Biochemist: The target is a GIY-YIG domain-containing protein from Paenibacillus: MEKSKRKELAYNYAHSHRPMGVYRIVNTRNDKAFVGSSLNLDGVWNKHKFMLDIGNHDNKALQADWKEYGEKAFVFEILEQIKPEEDFVAEVSELAKYRKLLPDMENKWLEQLSPYGDRGYLKKK

The starting antibody Fv, numbered sequentially along each chain, is: VH: EVTLKESGPALVKPTQTLTLTCTFSGFSLGTGIMDAGWIRQPPGKALEWLANIKHLDEKYYNPSLKNRLTISKDTSKNQVVLTMTNMDPVDTATYYCARVHVGRFAVWGQGTMVTVSS VL: DIQMTQSPSSLSASVGDRVTITCLASEDIDYGLAWYQQKPGKAPKLLIYAADNLASGVPSRFSGSGSGTDYTLTISSLQPEDFATYYCQQYDSSPTTFGGGTKVEIK

The two are predicted to dock like this:
């Protein structure tokens, strides 16, 4: 394999393989949790932190605790990743497949973790 | 309720390898979130952390012992396994496994006493 | 590594006494501190996490306080079942480390 083709394949793999899955944000001072899912686990924590830092986060309870305890009190943990097969291709049609799967995965973790009321920042639907 | 139980040999000779198994009940390692760890306590002495394994298989070892320790999960048997090489009489202790939650040990097994002697 | 200095190493007390045990961390551990109770021949039991939160099922006579490097476990009115050895643990930085223990004995 030519060096330029090998370089292109490595670049494409690194940029097409985004970790996707379910995560939680835990307040280590009171054990309250927020559970969510994302097609881009690498970026989702930074998006939460940015919105919390500017006071514009949609979750009012999480926003209030962020202000009270500060960023250092919170940890981000991945609960489950989608492990694509070796031939995974980041086409639009493949991302749409995973977009449909994520809500079901998230609901599984919501049932196990019950991040509501005294246990967390979410509201039961 | 989740419970943990340690199993392994009660007596090990110096230089041998110790293998300890922690079996979980009331919880499935294959379908639930569970971080686990190992702690030991020599007779009449303080607690010493050995190793942790996180839900997605990230592993952490006490640096003073890291060359001797291996931690792993066997989800098919609902077990966490600790291997410790080159055992010495100073390693005589009660060995505990525990459920880890955000860095602390939330639920402990009953412990298993391991004596290292000729 | 963060060293945890626990004091006193032992104390004698009577039922009904107020008991205070301290842990001093060699560095700021930012509330990353747990307290454990251990009775002879038994596994440790988590009492307090994040410096001041009671674990599930722990009686309200137990409380934790502190910040930075200085942390305290208080038993407001000692009961017969509270005679045990108590350990602190910092879990702010790897490796996690324990204090040397405080044995609470009947006077």
């Amino acid at each position: 394999m030519e060096k330029s083709k090998r370089k292109e394949l490595a670049y494409n793999y690194a940029h097409s393989h985004r970790p996707m899955g379910v995560y939680r944000i835990v307040n280590t001072r009171n054990d309250k949790a927020f559970v969510g899912s994302s097609l881009n686990l690498d970026g989702v924590w930074n998006k939460h932190k940015f919105m919390l830092d500017i006071g514009n986060h949609d979750n009012k309870a999480l926003q209030a605790d962020w202000k009270e305890y500060g960023e250092k009190a919170f940890v981000f943990e991945i609960l489950e990743q989608i492990k694509p097969e070796e031939d995974f291709v980041a086409e639009v049609s493949e991302l749409a497949k995973y977009r449909k799967l994520l809500p079901d995965m998230e609901n599984k973790w919501l049932e196990q973790l019950s991040p509501y009321g005294d246990r967390g920042y979410l509201k039961k639907k | 309720e989740v419970t943990l139980k340690e199993s392994g040999p009660a007596l090990v000779k110096p230089t041998q390898t110790l293998t300890l198994t922690c079996t979980f009940s009331g919880f499935s390692l294959g379908t639930g979130i569970m971080d686990a760890g190992w702690i030991r306590q020599p007779p009449g002495k303080a607690l010493e952390w050995l190793a942790n394994i996180k839900h997605l298989d990230e592993k952490y070892y006490n640096p003073s012992l890291k060359n001797r320790l291996t931690i792993s999960k066997d989800t098919s048997k609902n077990q966490v396994v600790l291997t410790m090489t080159n055992m010495d009489p100073v390693d005589t202790a009660t060995y505990y496994c525990a459920r880890v939650h955000v860095g602390r040990f939330a639920v402990w097994g009953q412990g298993t006493m391991v004596t290292v002697s000729s | 590594d963060i060293q945890m200095t626990q004091s006193p190493s032992s104390l004698s007390a009577s039922v009904g006494d107020r008991v205070t045990i301290t842990c001093l961390a060699s560095e700021d551990i930012d509330y990353g501190l747990a307290w454990y109770q251990q009775k002879p021949g038994k596994a440790p039991k988590l009492l307090i996490y994040a410096a001041d939160n009671l674990a599930s099922g722990v009686p309200s006579r137990f409380s934790g306080s502190g910040s930075g490097t200085d942390y305290t476990l208080t038993i407001s009115s000692l009961q017969p079942e509270d005679f045990a050895t108590y350990y602190c643990q910092q879990y702010d930085s790897s490796p996690t480390t324990f204090g040397g223990g405080t044995k609470v004995e009947i006077k």

Structural biologist: Every structure and mutation effect here is inferred from computational predictions of the interface, not measured.

Biochemist: In the first round, would heavy-chain I33P be expected to raise or lower binding?

Structural biologist: Neither; predicted binding is about unchanged. In CDR-H1, isoleucine rests against target L79, W109 and L113, while proline reaches only W109. That smaller hydrophobic contact seems sufficient, but the parent sequence keeps isoleucine.

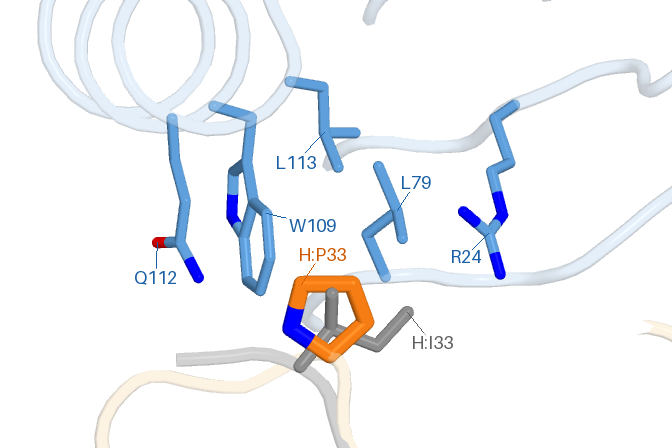
Heavy-chain I33P, with the old side chain gray, the new one orange, and target residues including L79, W109 and L113 blue. Only one of the repeated predictions is pictured each time, with dashes for its possible hydrogen bonds; the description keeps to bonds found in a majority of the models.

Biochemist: Would a variant with heavy-chain G32H and R104D outcompete the parent sequence?

Structural biologist: No, it is predicted to lose. Histidine leans on target Q112, where glycine grazes W109 and Q112, but CDR-H3 loses its salt bridge to target D31. Placing an acid near that aspartate is plausibly costly, though either mutation could be responsible.

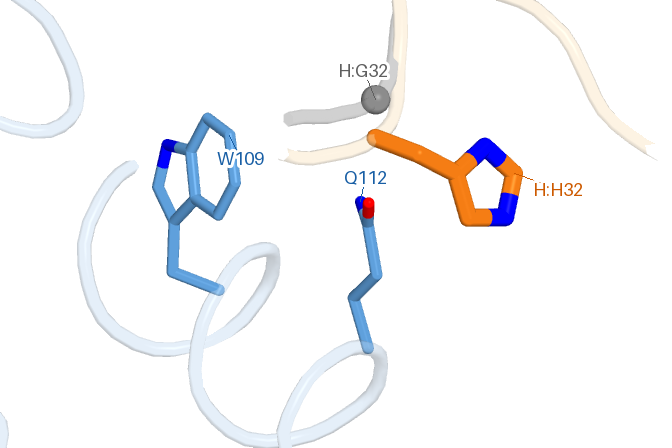
Heavy-chain G32H beside target W109 and Q112.

Biochemist: With heavy-chain G30Y and T31E, would the complex be more or less stable?

Structural biologist: More stable, by prediction, so both join the parent sequence. Neither glycine nor tyrosine at CDR-H1 position 30 touches the target consistently, and glutamate only brushes target Q112, where threonine makes a backbone hydrogen bond. These contacts don't explain the gain.

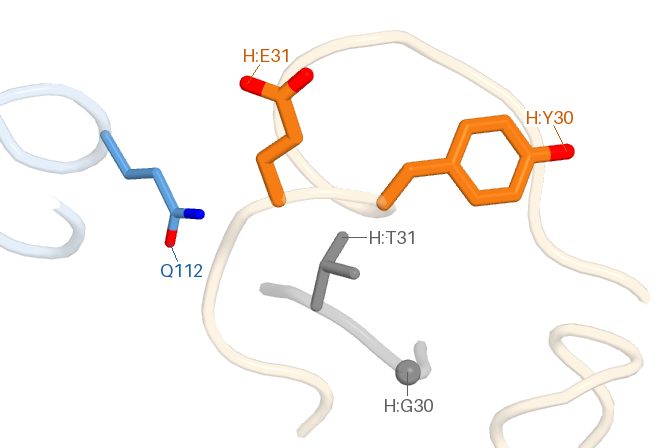
Heavy-chain G30Y and T31E near target Q112, with the old binder laid onto the new pose.

Biochemist: Could heavy-chain I33V with light-chain A50G give a tighter hold?

Structural biologist: No, the predicted hold is far looser. Valine keeps target L79 and W109 but loses R24. In CDR-L2, alanine sits against target R29, whereas glycine only skims T28 and R29. Each mutation removes a carbon, possibly loosening the fit at two sites, but their effects can't be separated.

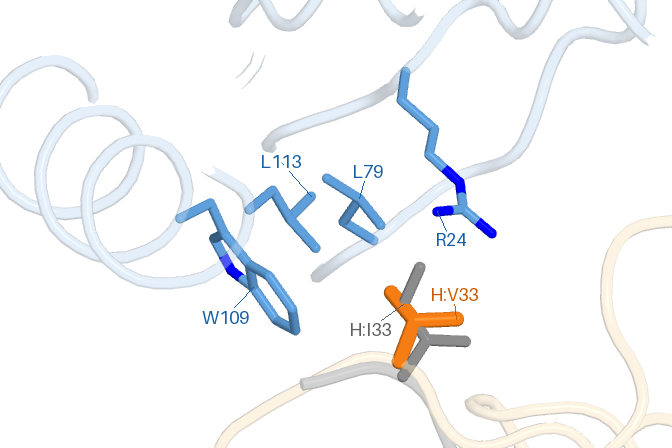
Heavy-chain I33V among target R24, L79, W109 and L113.

Biochemist: Should heavy-chain G32F with R104N be avoided?

Structural biologist: Yes, predicted binding drops sharply, and the variant can't be placed reliably on the target. Neutral asparagine cannot reproduce arginine's salt bridge to target D31, and phenylalanine may crowd the spot where glycine grazes target W109 and Q112. Both positions change together again, so the cause stays open.

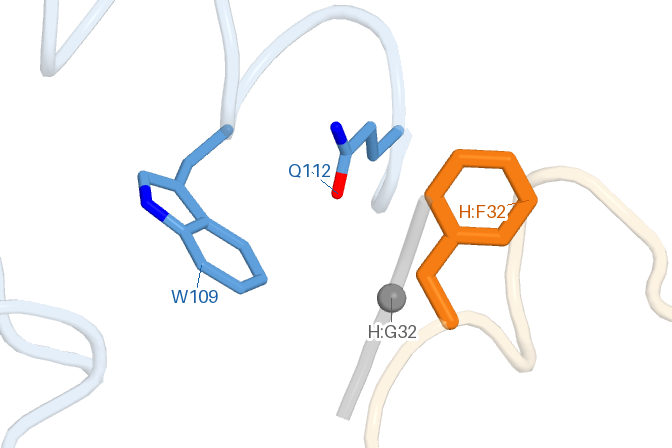
Heavy-chain G32F near target W109 and Q112.

Biochemist: Would the reversion heavy-chain E31T raise or lower binding?

Structural biologist: Neither, according to the prediction. Threonine restores the backbone hydrogen bond to target Q112 in place of glutamate's glancing touch, without evident benefit. This points to heavy-chain Y30 as the source of the earlier gain. The parent sequence keeps glutamate.

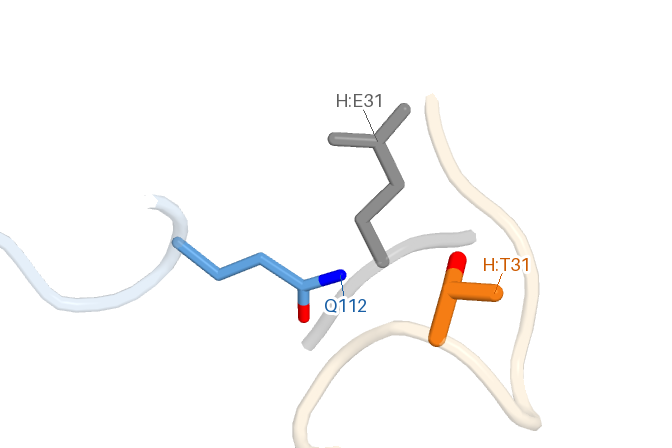
Heavy-chain E31T next to target Q112.

Biochemist: Would heavy-chain V102Q with light-chain N53E outcompete the parent sequence?

Structural biologist: No, it is expected to lose badly, and no trustworthy binding arrangement emerges. In the parent sequence, the CDR-H3 valine touches target T28, and the CDR-L2 asparagine hydrogen-bonds to the backbone of target R29. Glutamine may be too polar for its site, and glutamate lacks asparagine's hydrogen-bond donor; either could matter.

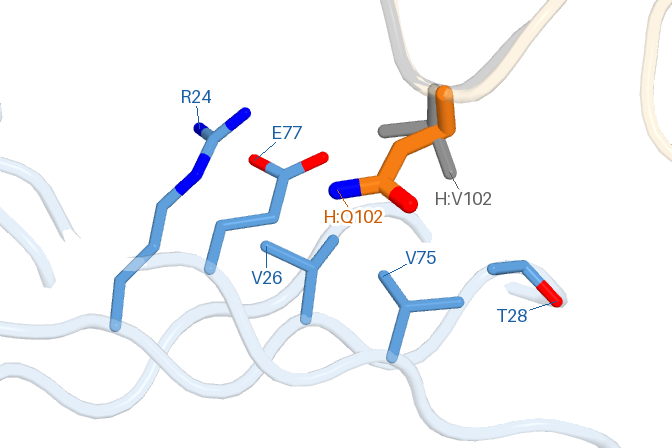
Heavy-chain V102Q laid onto the earlier pose, near target V26, T28 and V75.

Biochemist: Would heavy-chain E31D and K54W make the complex more or less stable?

Structural biologist: Less stable, as modelled. Aspartate makes a backbone hydrogen bond to target Q112, which glutamate only brushes. In CDR-H2, tryptophan trades lysine's salt bridge with target E77 for a hydrogen bond, and lies against target M1, L9 and E77.

The pose shifts: heavy-chain H55 moves its packing from target L79 to E77, heavy-chain D35 pairs with target R6, and heavy-chain E58 meets target L9. The bulky ring may force a poorer arrangement despite these new contacts.

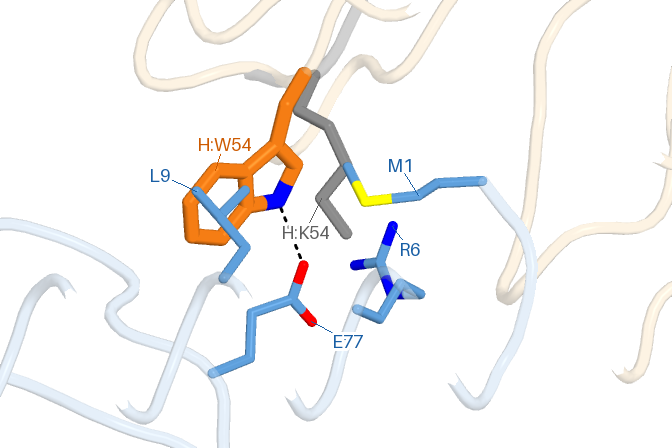
Heavy-chain K54W near target M1, R6, L9 and E77, with the old binder laid onto the new pose.

Biochemist: Could heavy-chain L56I with light-chain A50Y tighten the hold?

Structural biologist: No, the computed hold is much looser, with no dependable pose. The CDR-H2 leucine normally nestles against target I78 and L79, and the alanine against target R29. Isoleucine's branching near the backbone might fit poorly, or tyrosine might be too large.

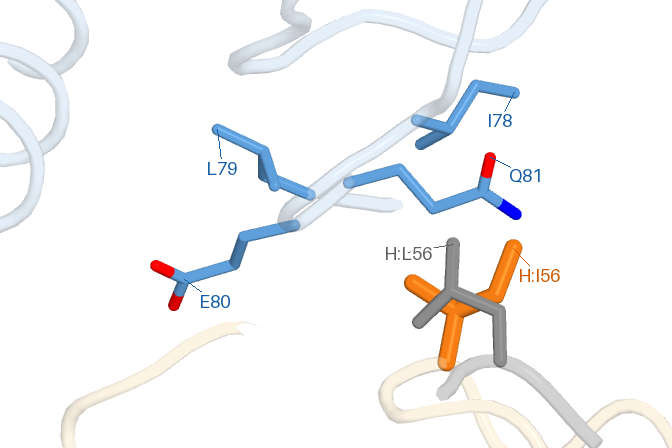
Heavy-chain L56I alongside target I78, L79, E80 and Q81.

Biochemist: Should light-chain D30Y be avoided?

Structural biologist: No, it boosts predicted binding and enters the parent sequence. Both residues at this CDR-L1 position lie against target K72, so the contacts don't explain why. Aspartate forms no salt bridge there, so replacing it may spare the cost of partly burying a charge.

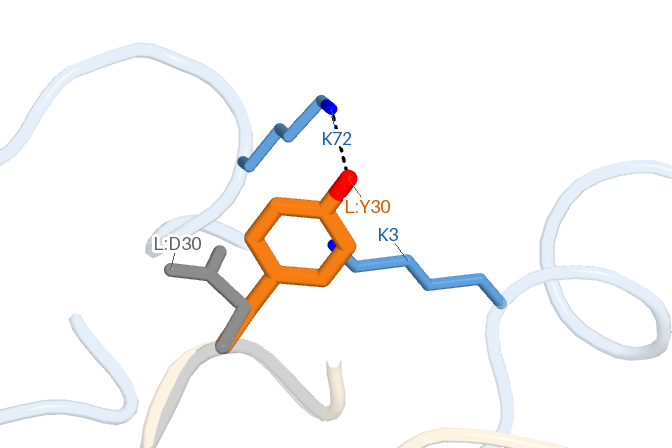
Light-chain D30Y near target K3 and K72, with the old binder laid onto the new pose.

Biochemist: Would light-chain Y30S with Y31F raise or lower binding?

Structural biologist: Neither; expected binding is similar, and both tyrosines stay. Serine scarcely reaches target K72, while phenylalanine keeps tyrosine's contact with target R29. This suggests that the hydroxyl at light-chain 31 is dispensable, and that the previous round owes more to losing aspartate than to gaining a ring.

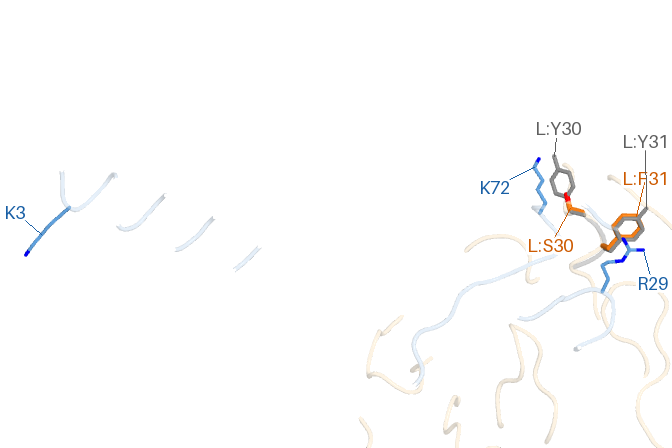
Light-chain Y30S and Y31F with target K3, R29 and K72.

Biochemist: Would heavy-chain G32K with H55V outcompete the parent sequence?

Structural biologist: No, the prediction has it losing. Lysine presses on target Q112, which glycine only grazes. In CDR-H2, valine still touches target L79 and W109 but lacks histidine's hydrogen bond to the L79 backbone. The binder shifts, with heavy-chain Y30 meeting target S114 and heavy-chain L56 meeting target L79 and Q81. Either the lost bond or lysine's bulk could be responsible.

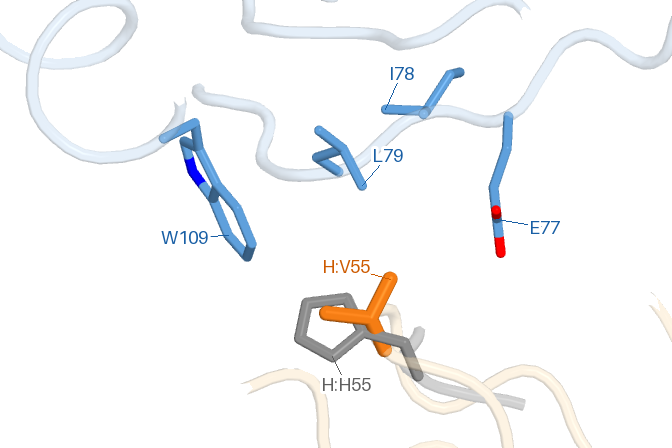
Heavy-chain H55V beside target E77, I78, L79 and W109.

Biochemist: With heavy-chain G32A and light-chain Y49F, is the complex more or less stable?

Structural biologist: About equally stable in the prediction, so neither is kept. Alanine skims target W109 and Q112 as glycine does, and the framework phenylalanine rests on target D31 as tyrosine does. Heavy-chain H55 loses its packing against target L79, but these conservative mutations appear tolerated together.

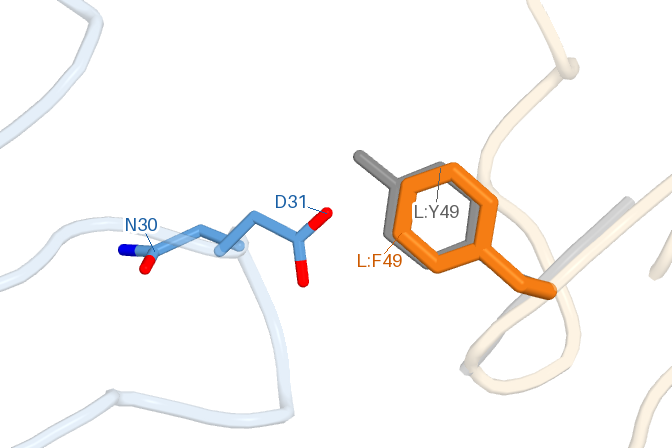
Light-chain Y49F beside target N30 and D31.

Biochemist: Could heavy-chain Y60D give a tighter hold?

Structural biologist: No, the modelled hold stays similar, and tyrosine remains. Neither residue at this CDR-H2 position steadily contacts the target. Elsewhere, heavy-chain E31 gains a backbone hydrogen bond to target Q112, and heavy-chain I33 reaches target R24. Heavy-chain K54 loses its salt bridge to target E77, suggesting that this bridge is dispensable or its loss can be offset.

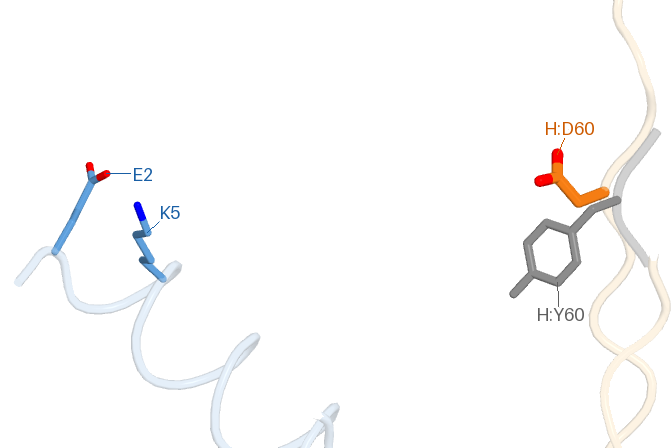
Heavy-chain Y60D with target E2 and K5.

Biochemist: Should heavy-chain V102I with light-chain G32A be avoided?

Structural biologist: No, predicted binding improves, and both are carried forward. Valine touches only target T28, whereas isoleucine also reaches V26 and V75, and heavy-chain I33 gains contact with target R24. The extra carbon plausibly covers this largely hydrophobic strand surface better. Neither glycine nor alanine at the CDR-L1 position makes a lasting target contact, but an indirect contribution remains possible.

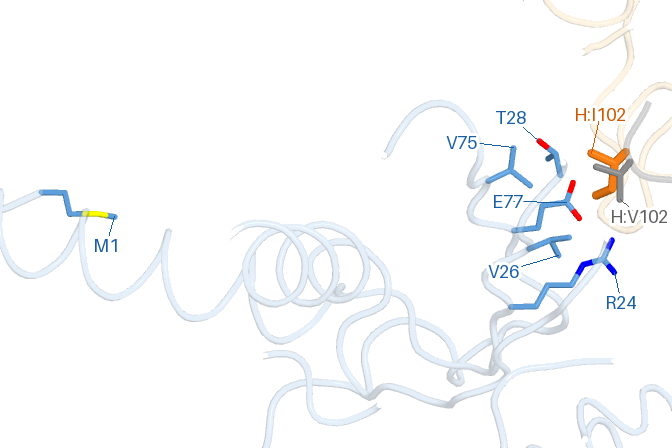
Heavy-chain V102I among target residues including V26, T28 and V75.

Biochemist: Which design comes out best overall?

Structural biologist: The one combining heavy-chain G30Y, T31E and V102I with light-chain D30Y and G32A. Its interface is confidently modelled, and it is predicted to bind far better than the start: VH: EVTLKESGPALVKPTQTLTLTCTFSGFSLYEGIMDAGWIRQPPGKALEWLANIKHLDEKYYNPSLKNRLTISKDTSKNQVVLTMTNMDPVDTATYYCARVHIGRFAVWGQGTMVTVSS VL: DIQMTQSPSSLSASVGDRVTITCLASEDIYYALAWYQQKPGKAPKLLIYAADNLASGVPSRFSGSGSGTDYTLTISSLQPEDFATYYCQQYDSSPTTFGGGTKVEIK

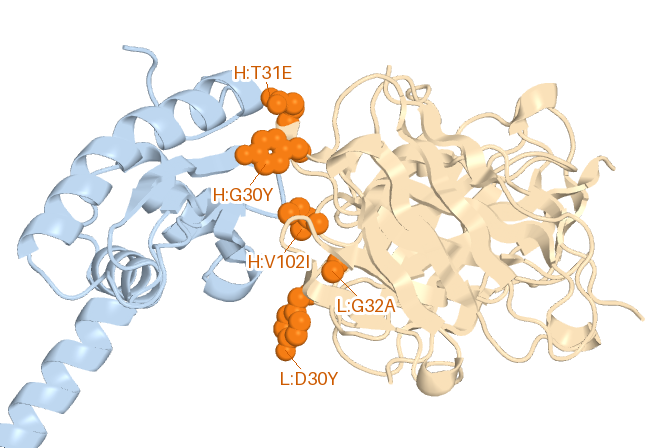
The whole final complex, with the target pale blue, the binder pale orange, and side chains that differ from the start as orange spheres.

Biochemist: What does this target want from a binder?

Structural biologist: The predictions favor well-fitted hydrophobic side chains: heavy-chain I33 against target L79, W109 and L113, heavy-chain L56 against target I78 and L79, and heavy-chain I102 across target V26, T28 and V75. Polar contacts accompany them. Heavy-chain R104 and K54 pair with target D31 and E77, while heavy-chain H55 and light-chain N53 hydrogen-bond to the target backbone at L79 and R29.

They also favor tyrosine at heavy-chain 30 and tyrosine over aspartate at light-chain 30, and accept tyrosine or phenylalanine at light-chain 31 and 49, against target R29 and D31.

They discourage large residues at heavy-chain 32, tryptophan at heavy-chain 54, glutamine at heavy-chain 102, and glycine or tyrosine at light-chain 50. The same goes for heavy-chain I33V, H55V, L56I, R104D and R104N, and light-chain N53E. Each warning comes from paired mutations, so the blame on any single one remains an inference.